Researcher: The target is a core-binding (CB) domain-containing protein from Lachnospiraceae: MDDLLITDSSVKKLTVNTLFERYMATKNIKERTKKNYIRMWDYRIRNTLGNIRVVDFKTSHVRTFFSALSDEGLAHSTIKGLYGLLNPSFELAVEDGIIRKNPVTGTLGDYGAPAKEKEALILEQ

The starting nanobody, numbered sequentially along its chain, is: QVQLVESGGGLVQAGGSLRLSCAASGFTSPIKALYWYRQAPGKEREWVAAIYFGDDIIEYADSVKGRFTISRDNAKNTVYLQMNSLKPEDTAVYYCYVISARSYWGQGTQVTVSA

Backbone model:
Amino acid sequence: MDDLLITDSSVKKLTVNTLFERYMATKNIKERTKKNYIRMWDYRIRNTLGNIRVVDFKTSHVRTFFSALSDEGLAHSTIKGLYGLLNPSFELAVEDGIIRKNPVTGTLGDYGAPAKEKEALILEQ
Amino acid sequence: QVQLVESGGGLVQAGGSLRLSCAASGFTSPIKALYWYRQAPGKEREWVAAIYFGDDIIEYADSVKGRFTISRDNAKNTVYLQMNSLKPEDTAVYYCYVISARSYWGQGTQVTVSA
């Protein structure tokens, strides 16, 4: 509550990293699980997407990031895990009135669902 | 080996202009996007601008919109950041970054804007 919209300048400076930290603070989960999420974030996001200000963050940042990870061979489950941290973090920003629309929502379907896996599942039926 | 080399920094008075260059080499696959970041003393690194090569879309952080312009020279594999109407708040080390699963950063180029 103390970091909600007290001034325009504090909102403009809020980074994706700080938003994630706020999101983690709202979760009622085991400490080991929280540490694992933070390790995933630190490894892939903190030094790149994490340093973008929330008010500057666009869907193109996420789309290009997931596309690059996919092209470099990261598994769908890994990209889905990162989506599962990014999306609810930005939903918090929408709920707090910092941004009007969640720029992350729906980006997983564009990059993390290879067509070949769908066909393999159909064939096994 | 992948390399990103930033150049063009310097000392300039407020209201002045500088053009930064980012030369990219050693990439074996198509580059999807190139971002500019900056880091002021005692502060976290901050995203400034992006160019997306597939559709030539260019995006800017609100703090630089209207003052900074990205362009590129495909023949030289070089991206430029034209910085106009510089303010003391723009003082930072400027880095270019190519989006990948691995982090590729150069050493950066210093921009100092005096009042």

Modeller: All structures here are computed, and each change in binding reflects how a prediction model rates that variant's interface, not a measurement.

Researcher: The first round is K32S/E59Y/I99Q/S100D. The binder's K32, in CDR1, hydrogen-bonds to target S67 and forms a salt bridge with target D71. E59, in CDR2, contacts the target's K58 and S60. In CDR3, I99 rests on target T64, while S100 grazes target A68 and E72. What happens?

Modeller: Predicted binding is greatly reduced, with no reliable pose. Losing the salt bridge could contribute, but the four effects cannot be separated. The starting design remains the parent sequence.

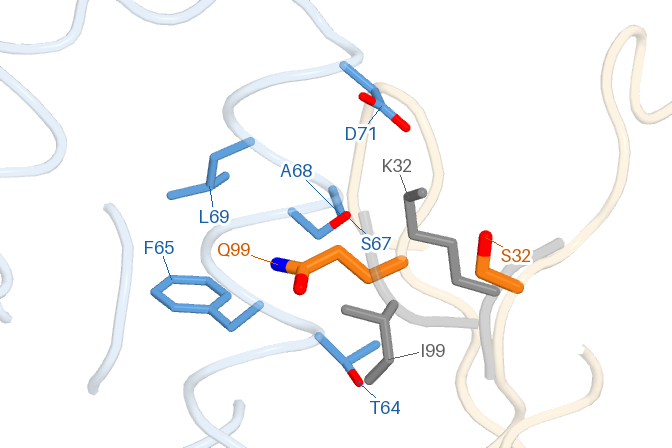
I99Q and K32S on the earlier pose near target T64, S67 and D71, with old side chains gray, new ones orange and target residues blue. In every panel, a dashed line is a polar contact in that particular model; the text counts only contacts that most of the models share.

Researcher: What about K32E/S100F/R102P/S103T? It reverses the binder's charge beside target D71 and changes three CDR3 residues that only brush the target.

Modeller: This variant is predicted to bind far more weakly, and it docks differently. The binder's E32 now pairs with target R44, and its F100 lies against the target's Y37, M40, G81 and L85. Repulsion from D71 may disfavor the original pose, though that mutation is not isolated.

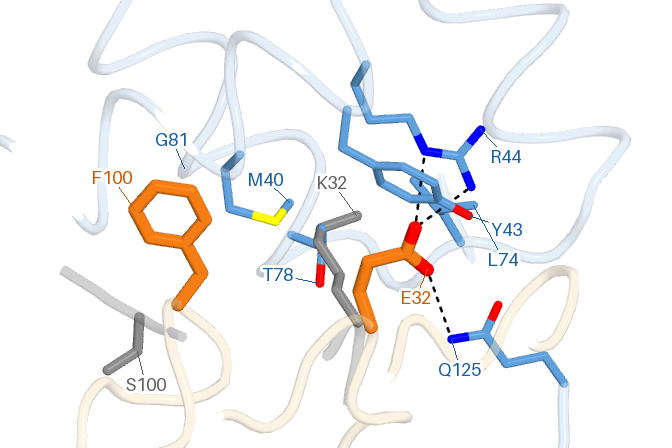
K32E and S100F near target M40, R44 and G81, with the two binders overlaid.

Researcher: Next is Y97L alone. This CDR3 tyrosine sits against T48, in a target loop.

Modeller: Predicted binding is reduced. Leucine hardly reaches T48, and the binder's A101 loses its backbone hydrogen bonds to target R44 and E72. The shorter side chain may fill this space less well in the present CDR3.

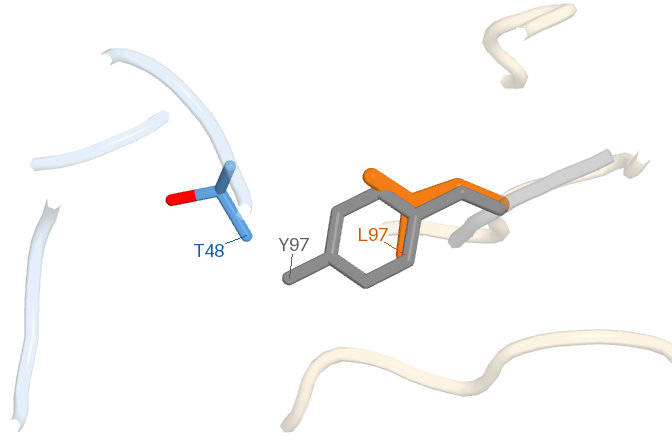
Y97L beside target T48.

Researcher: And I99W, enlarging the binder residue that lies on T64 of the target helix?

Modeller: It sharply reduces predicted binding, and no dependable pose emerges. The bulky ring may not be accommodated with these neighboring binder residues.

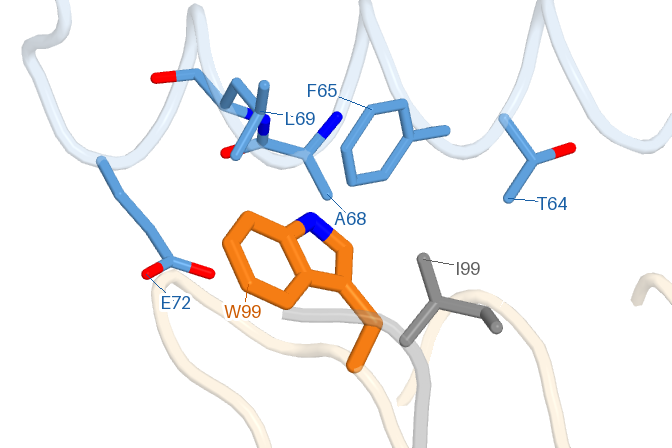
I99W on the earlier pose, near target T64, F65 and A68.

Researcher: How does A33S/Y35L/Y97G/I99V fare? In CDR1, A33 skims target T64 and Y35 leans on target H61. The binder's Y97 and I99 cover target T48 and T64.

Modeller: Much weaker binding is predicted, without a trustworthy pose. Three packing side chains shrink together, which probably removes too much contact surface.

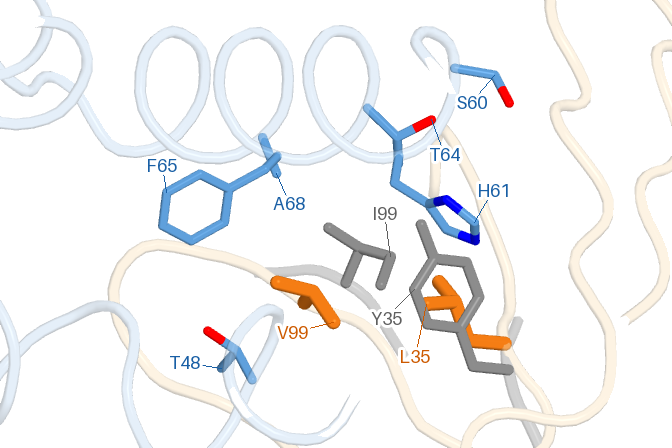
I99V and Y35L near target T48, H61 and T64.

Researcher: Then comes A33V/Y52I/Y97S/R102Y. Y52, in CDR2, hydrogen-bonds to target S60 and packs against it and T64. The binder's A33, Y97 and R102 touch target T64, T48 and E72, respectively.

Modeller: Predicted binding falls steeply, and the placement is uncertain. Two aromatic rings leave the interface, a plausible cost, but no single mutation can be blamed.

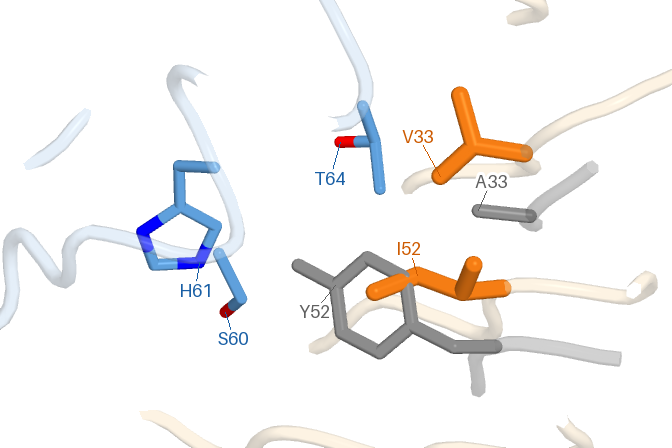
Y52I and A33V near target S60, H61 and T64.

Researcher: What does I99L do? It keeps the size of the binder's side chain on target T64 and moves its branch point.

Modeller: Even this is predicted to bind far more weakly, with no convincing pose. The position seems sensitive to shape, so hydrophobicity alone is apparently not enough.

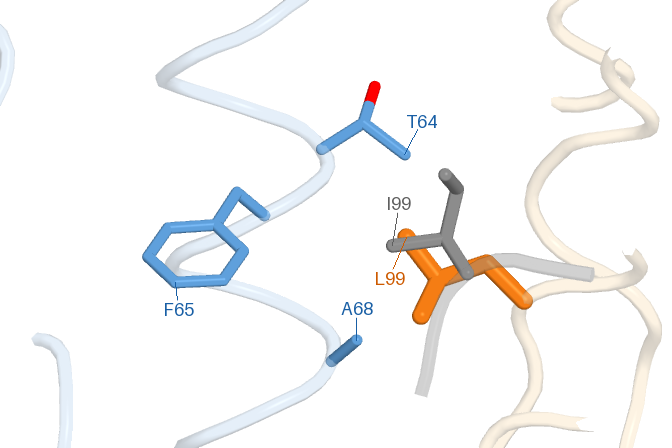
I99L near target T64, F65 and A68.

Researcher: Now Y97M, replacing the binder's ring against target T48 with a flexible, unbranched chain?

Modeller: Predicted binding is improved, and this becomes the parent sequence. Methionine keeps the T48 contact, and the binder's framework Y37 gains one with target N51. Flexibility may help it settle here. The binder's A101 loses the same hydrogen bonds as with Y97L, so their loss alone cannot explain that earlier drop.

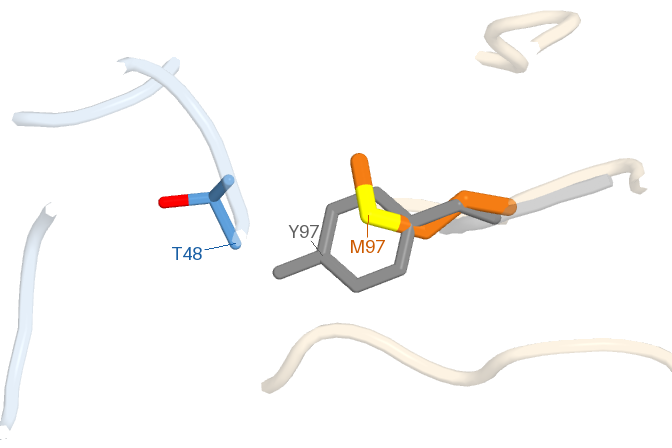
Y97M beside target T48.

Researcher: On that parent sequence, what about Y35V, at the binder's contact with target H61?

Modeller: There is a large reduction in predicted binding, and the pose is unresolved. Valine is probably too short to replace an aromatic ring against the histidine.

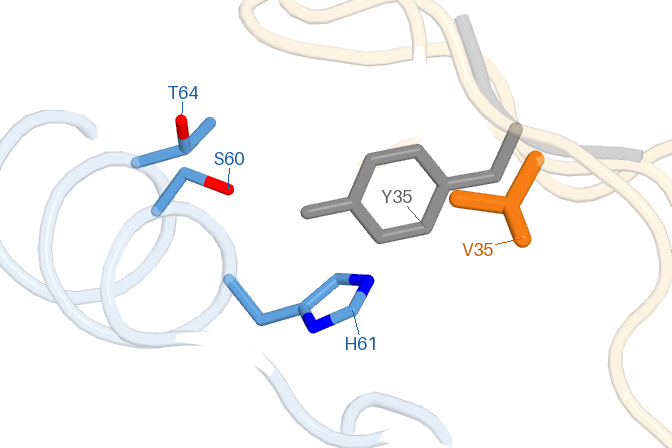
Y35V near target S60, H61 and T64.

Researcher: And E59T? The binder's glutamate lies along target K58 and hydrogen-bonds to target S60.

Modeller: The variant is predicted to bind much more weakly and has no reliable pose. Threonine gives up both reach and negative charge beside a lysine, and either could matter.

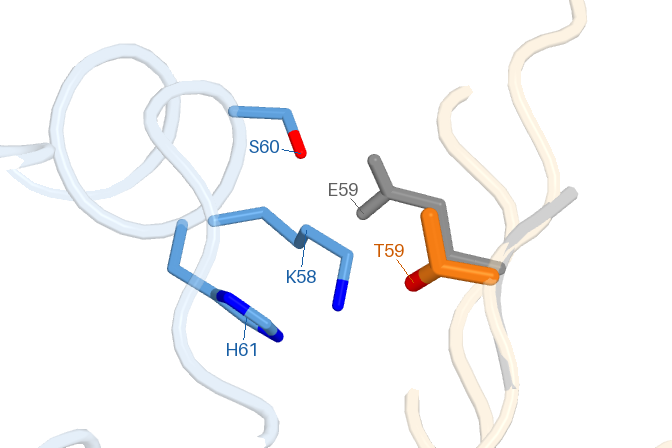
E59T on the earlier pose, near target K58, S60 and H61.

Researcher: Y52F removes the hydroxyl from the binder tyrosine that bonds to target S60 and lies on T64. Does that matter?

Modeller: Predicted binding is essentially unchanged, so the parent sequence keeps tyrosine. Phenylalanine packs against the target's S60, H61 and T64, and binder Y35 gains a hydrogen bond to H61. The binder loses its hydrogen bonds to S60, along with the Y37 and W47 contacts to target N51. The ring appears to matter more than its hydroxyl.

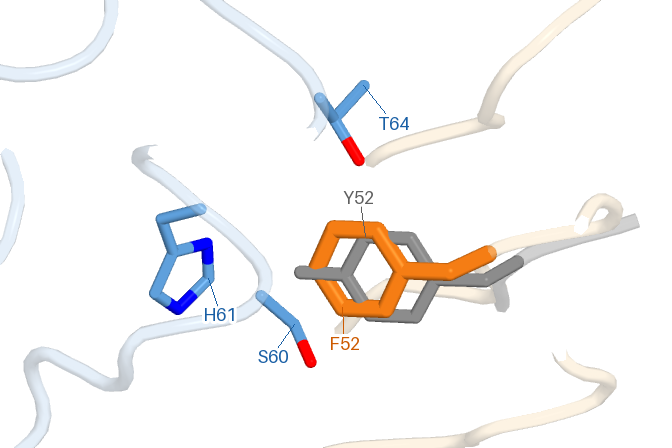
Y52F near target S60, H61 and T64.

Researcher: What about R102G? In the parent sequence, this CDR3 arginine has no consistent contact with the target.

Modeller: Tighter binding is predicted, and the mutation is carried forward. Glycine only grazes target A68 and E72, so contacts do not explain the gain. It may give the loop more freedom.

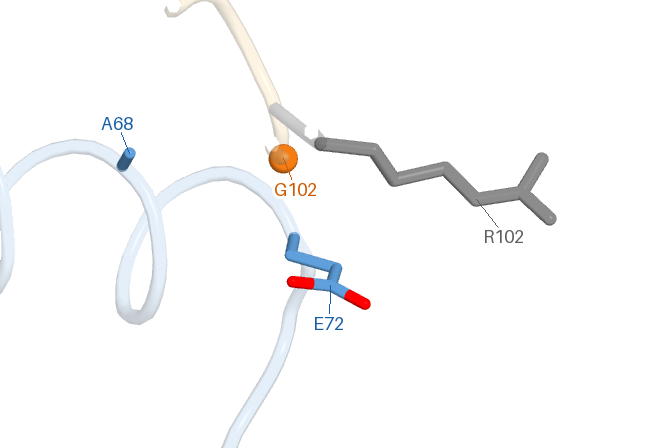
R102G near target A68 and E72.

Researcher: Next is I57R, at a CDR2 position that also makes no lasting target contact.

Modeller: Predicted binding stays about level, and the parent sequence stands. Arginine just brushes target S60, probably too peripheral a contact to count.

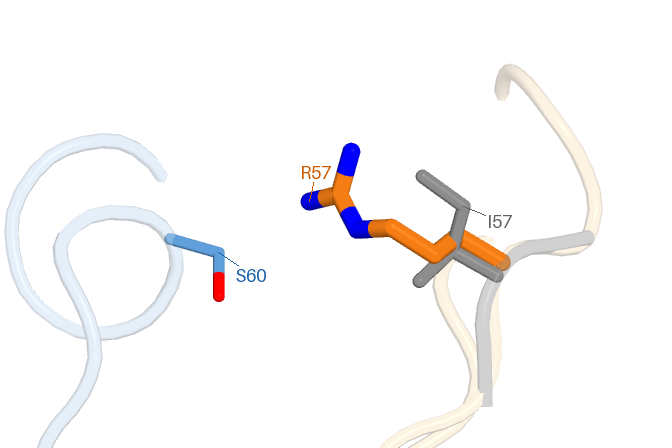
I57R beside target S60.

Researcher: How about Y35K/E59A/A101L/G102L? The binder's Y35 meets target H61, and its E59 meets target K58 and S60. Its A101 now rests on target D71, with G102 close to target A68 and E72.

Modeller: Predicted binding is strongly reduced, with no credible pose. Replacing Y35 or E59 was already costly in single mutations, so those are likely contributors. The effect of the leucines is unknown.

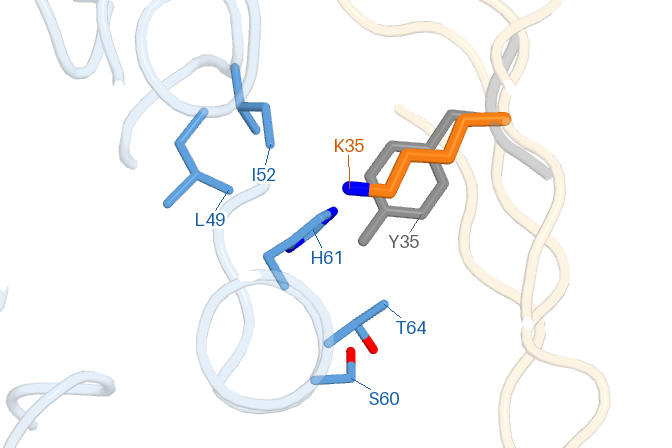
Y35K on the earlier pose, near target S60, H61 and T64.

Researcher: And E59D, which shortens the binder's side chain at target K58 and S60 but keeps its charge?

Modeller: It makes little difference to predicted binding and is not adopted. Aspartate loses the S60 hydrogen bond but forms a salt bridge with K58. Set against threonine, this suggests that negative charge matters more than length.

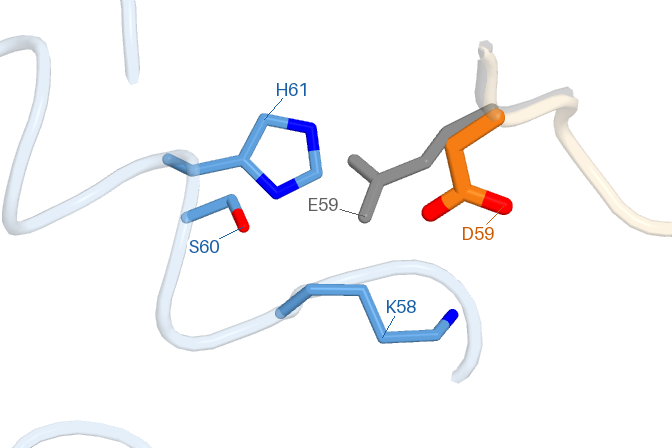
E59D near target K58, S60 and H61.

Researcher: What happens with I57R/M97L/I99W/S100G? In the parent sequence, I57 has no stable contact, M97 now only skims target T48, I99 lies on target T64, and S100 grazes target A68.

Modeller: The combination is predicted to bind more tightly and becomes the parent sequence. The binder's W99 spans the target's T48, T64, F65 and A68, while its L97 and Y37 pack against T48. Its G102 gains a backbone hydrogen bond with A68, and R57 and G100 make only light contacts.

Tryptophan at 99 and leucine at 97 each reduced predicted binding in the starting design, so context matters. Perhaps the smaller residue at 97 and the glycines at 100 and 102 make room for the ring, but no variant isolates the cause.

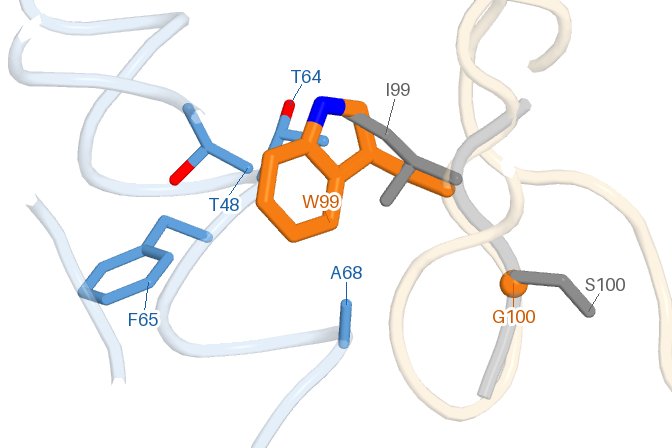
I99W and S100G near target T48, T64, F65 and A68.

Researcher: Which design is best overall?

Modeller: That one, carrying I57R/Y97L/I99W/S100G/R102G relative to the start. It is predicted to bind far more tightly than the starting nanobody, with a confidently modelled interface: QVQLVESGGGLVQAGGSLRLSCAASGFTSPIKALYWYRQAPGKEREWVAAIYFGDDRIEYADSVKGRFTISRDNAKNTVYLQMNSLKPEDTAVYYCLVWGAGSYWGQGTQVTVSA

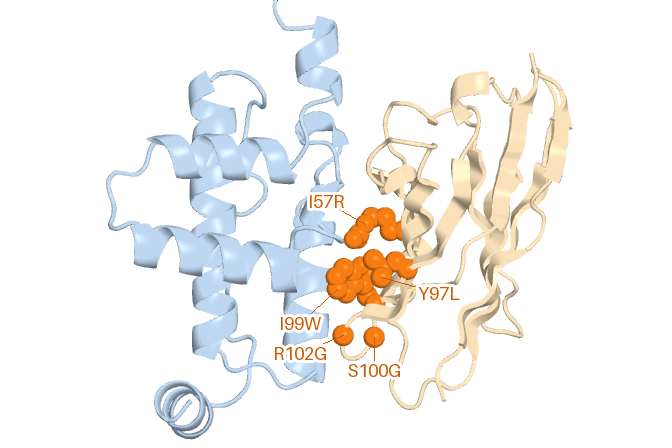
The whole final complex, with the target pale blue, the binder pale orange and side chains that differ from the start as orange spheres.

Researcher: So what does this target want from a binder?

Modeller: The predictions favor covering the target's helical face from S60 to D71, together with the T48 loop. On the binder, that means tyrosine at 35 against H61, an aromatic ring at 52 over S60 and T64, and an acid at 59 beside K58. Lysine at 32 pairs with target D71, although it was never changed alone.

In CDR3, they favor a hydrophobic residue at 97 against target T48 and glycine at 102. Tryptophan at 99 reaches across to target F65 and A68, but is favored only with the accompanying mutations. The framework also contributes, though it was never varied: Y37 meets target T48 and N51, E46 pairs with target R53, and W47 covers target I52, D56 and H61.

The predictions argue against shrinking the binder's Y35, removing the charge at 59, or changing 99 without regard to its neighbors.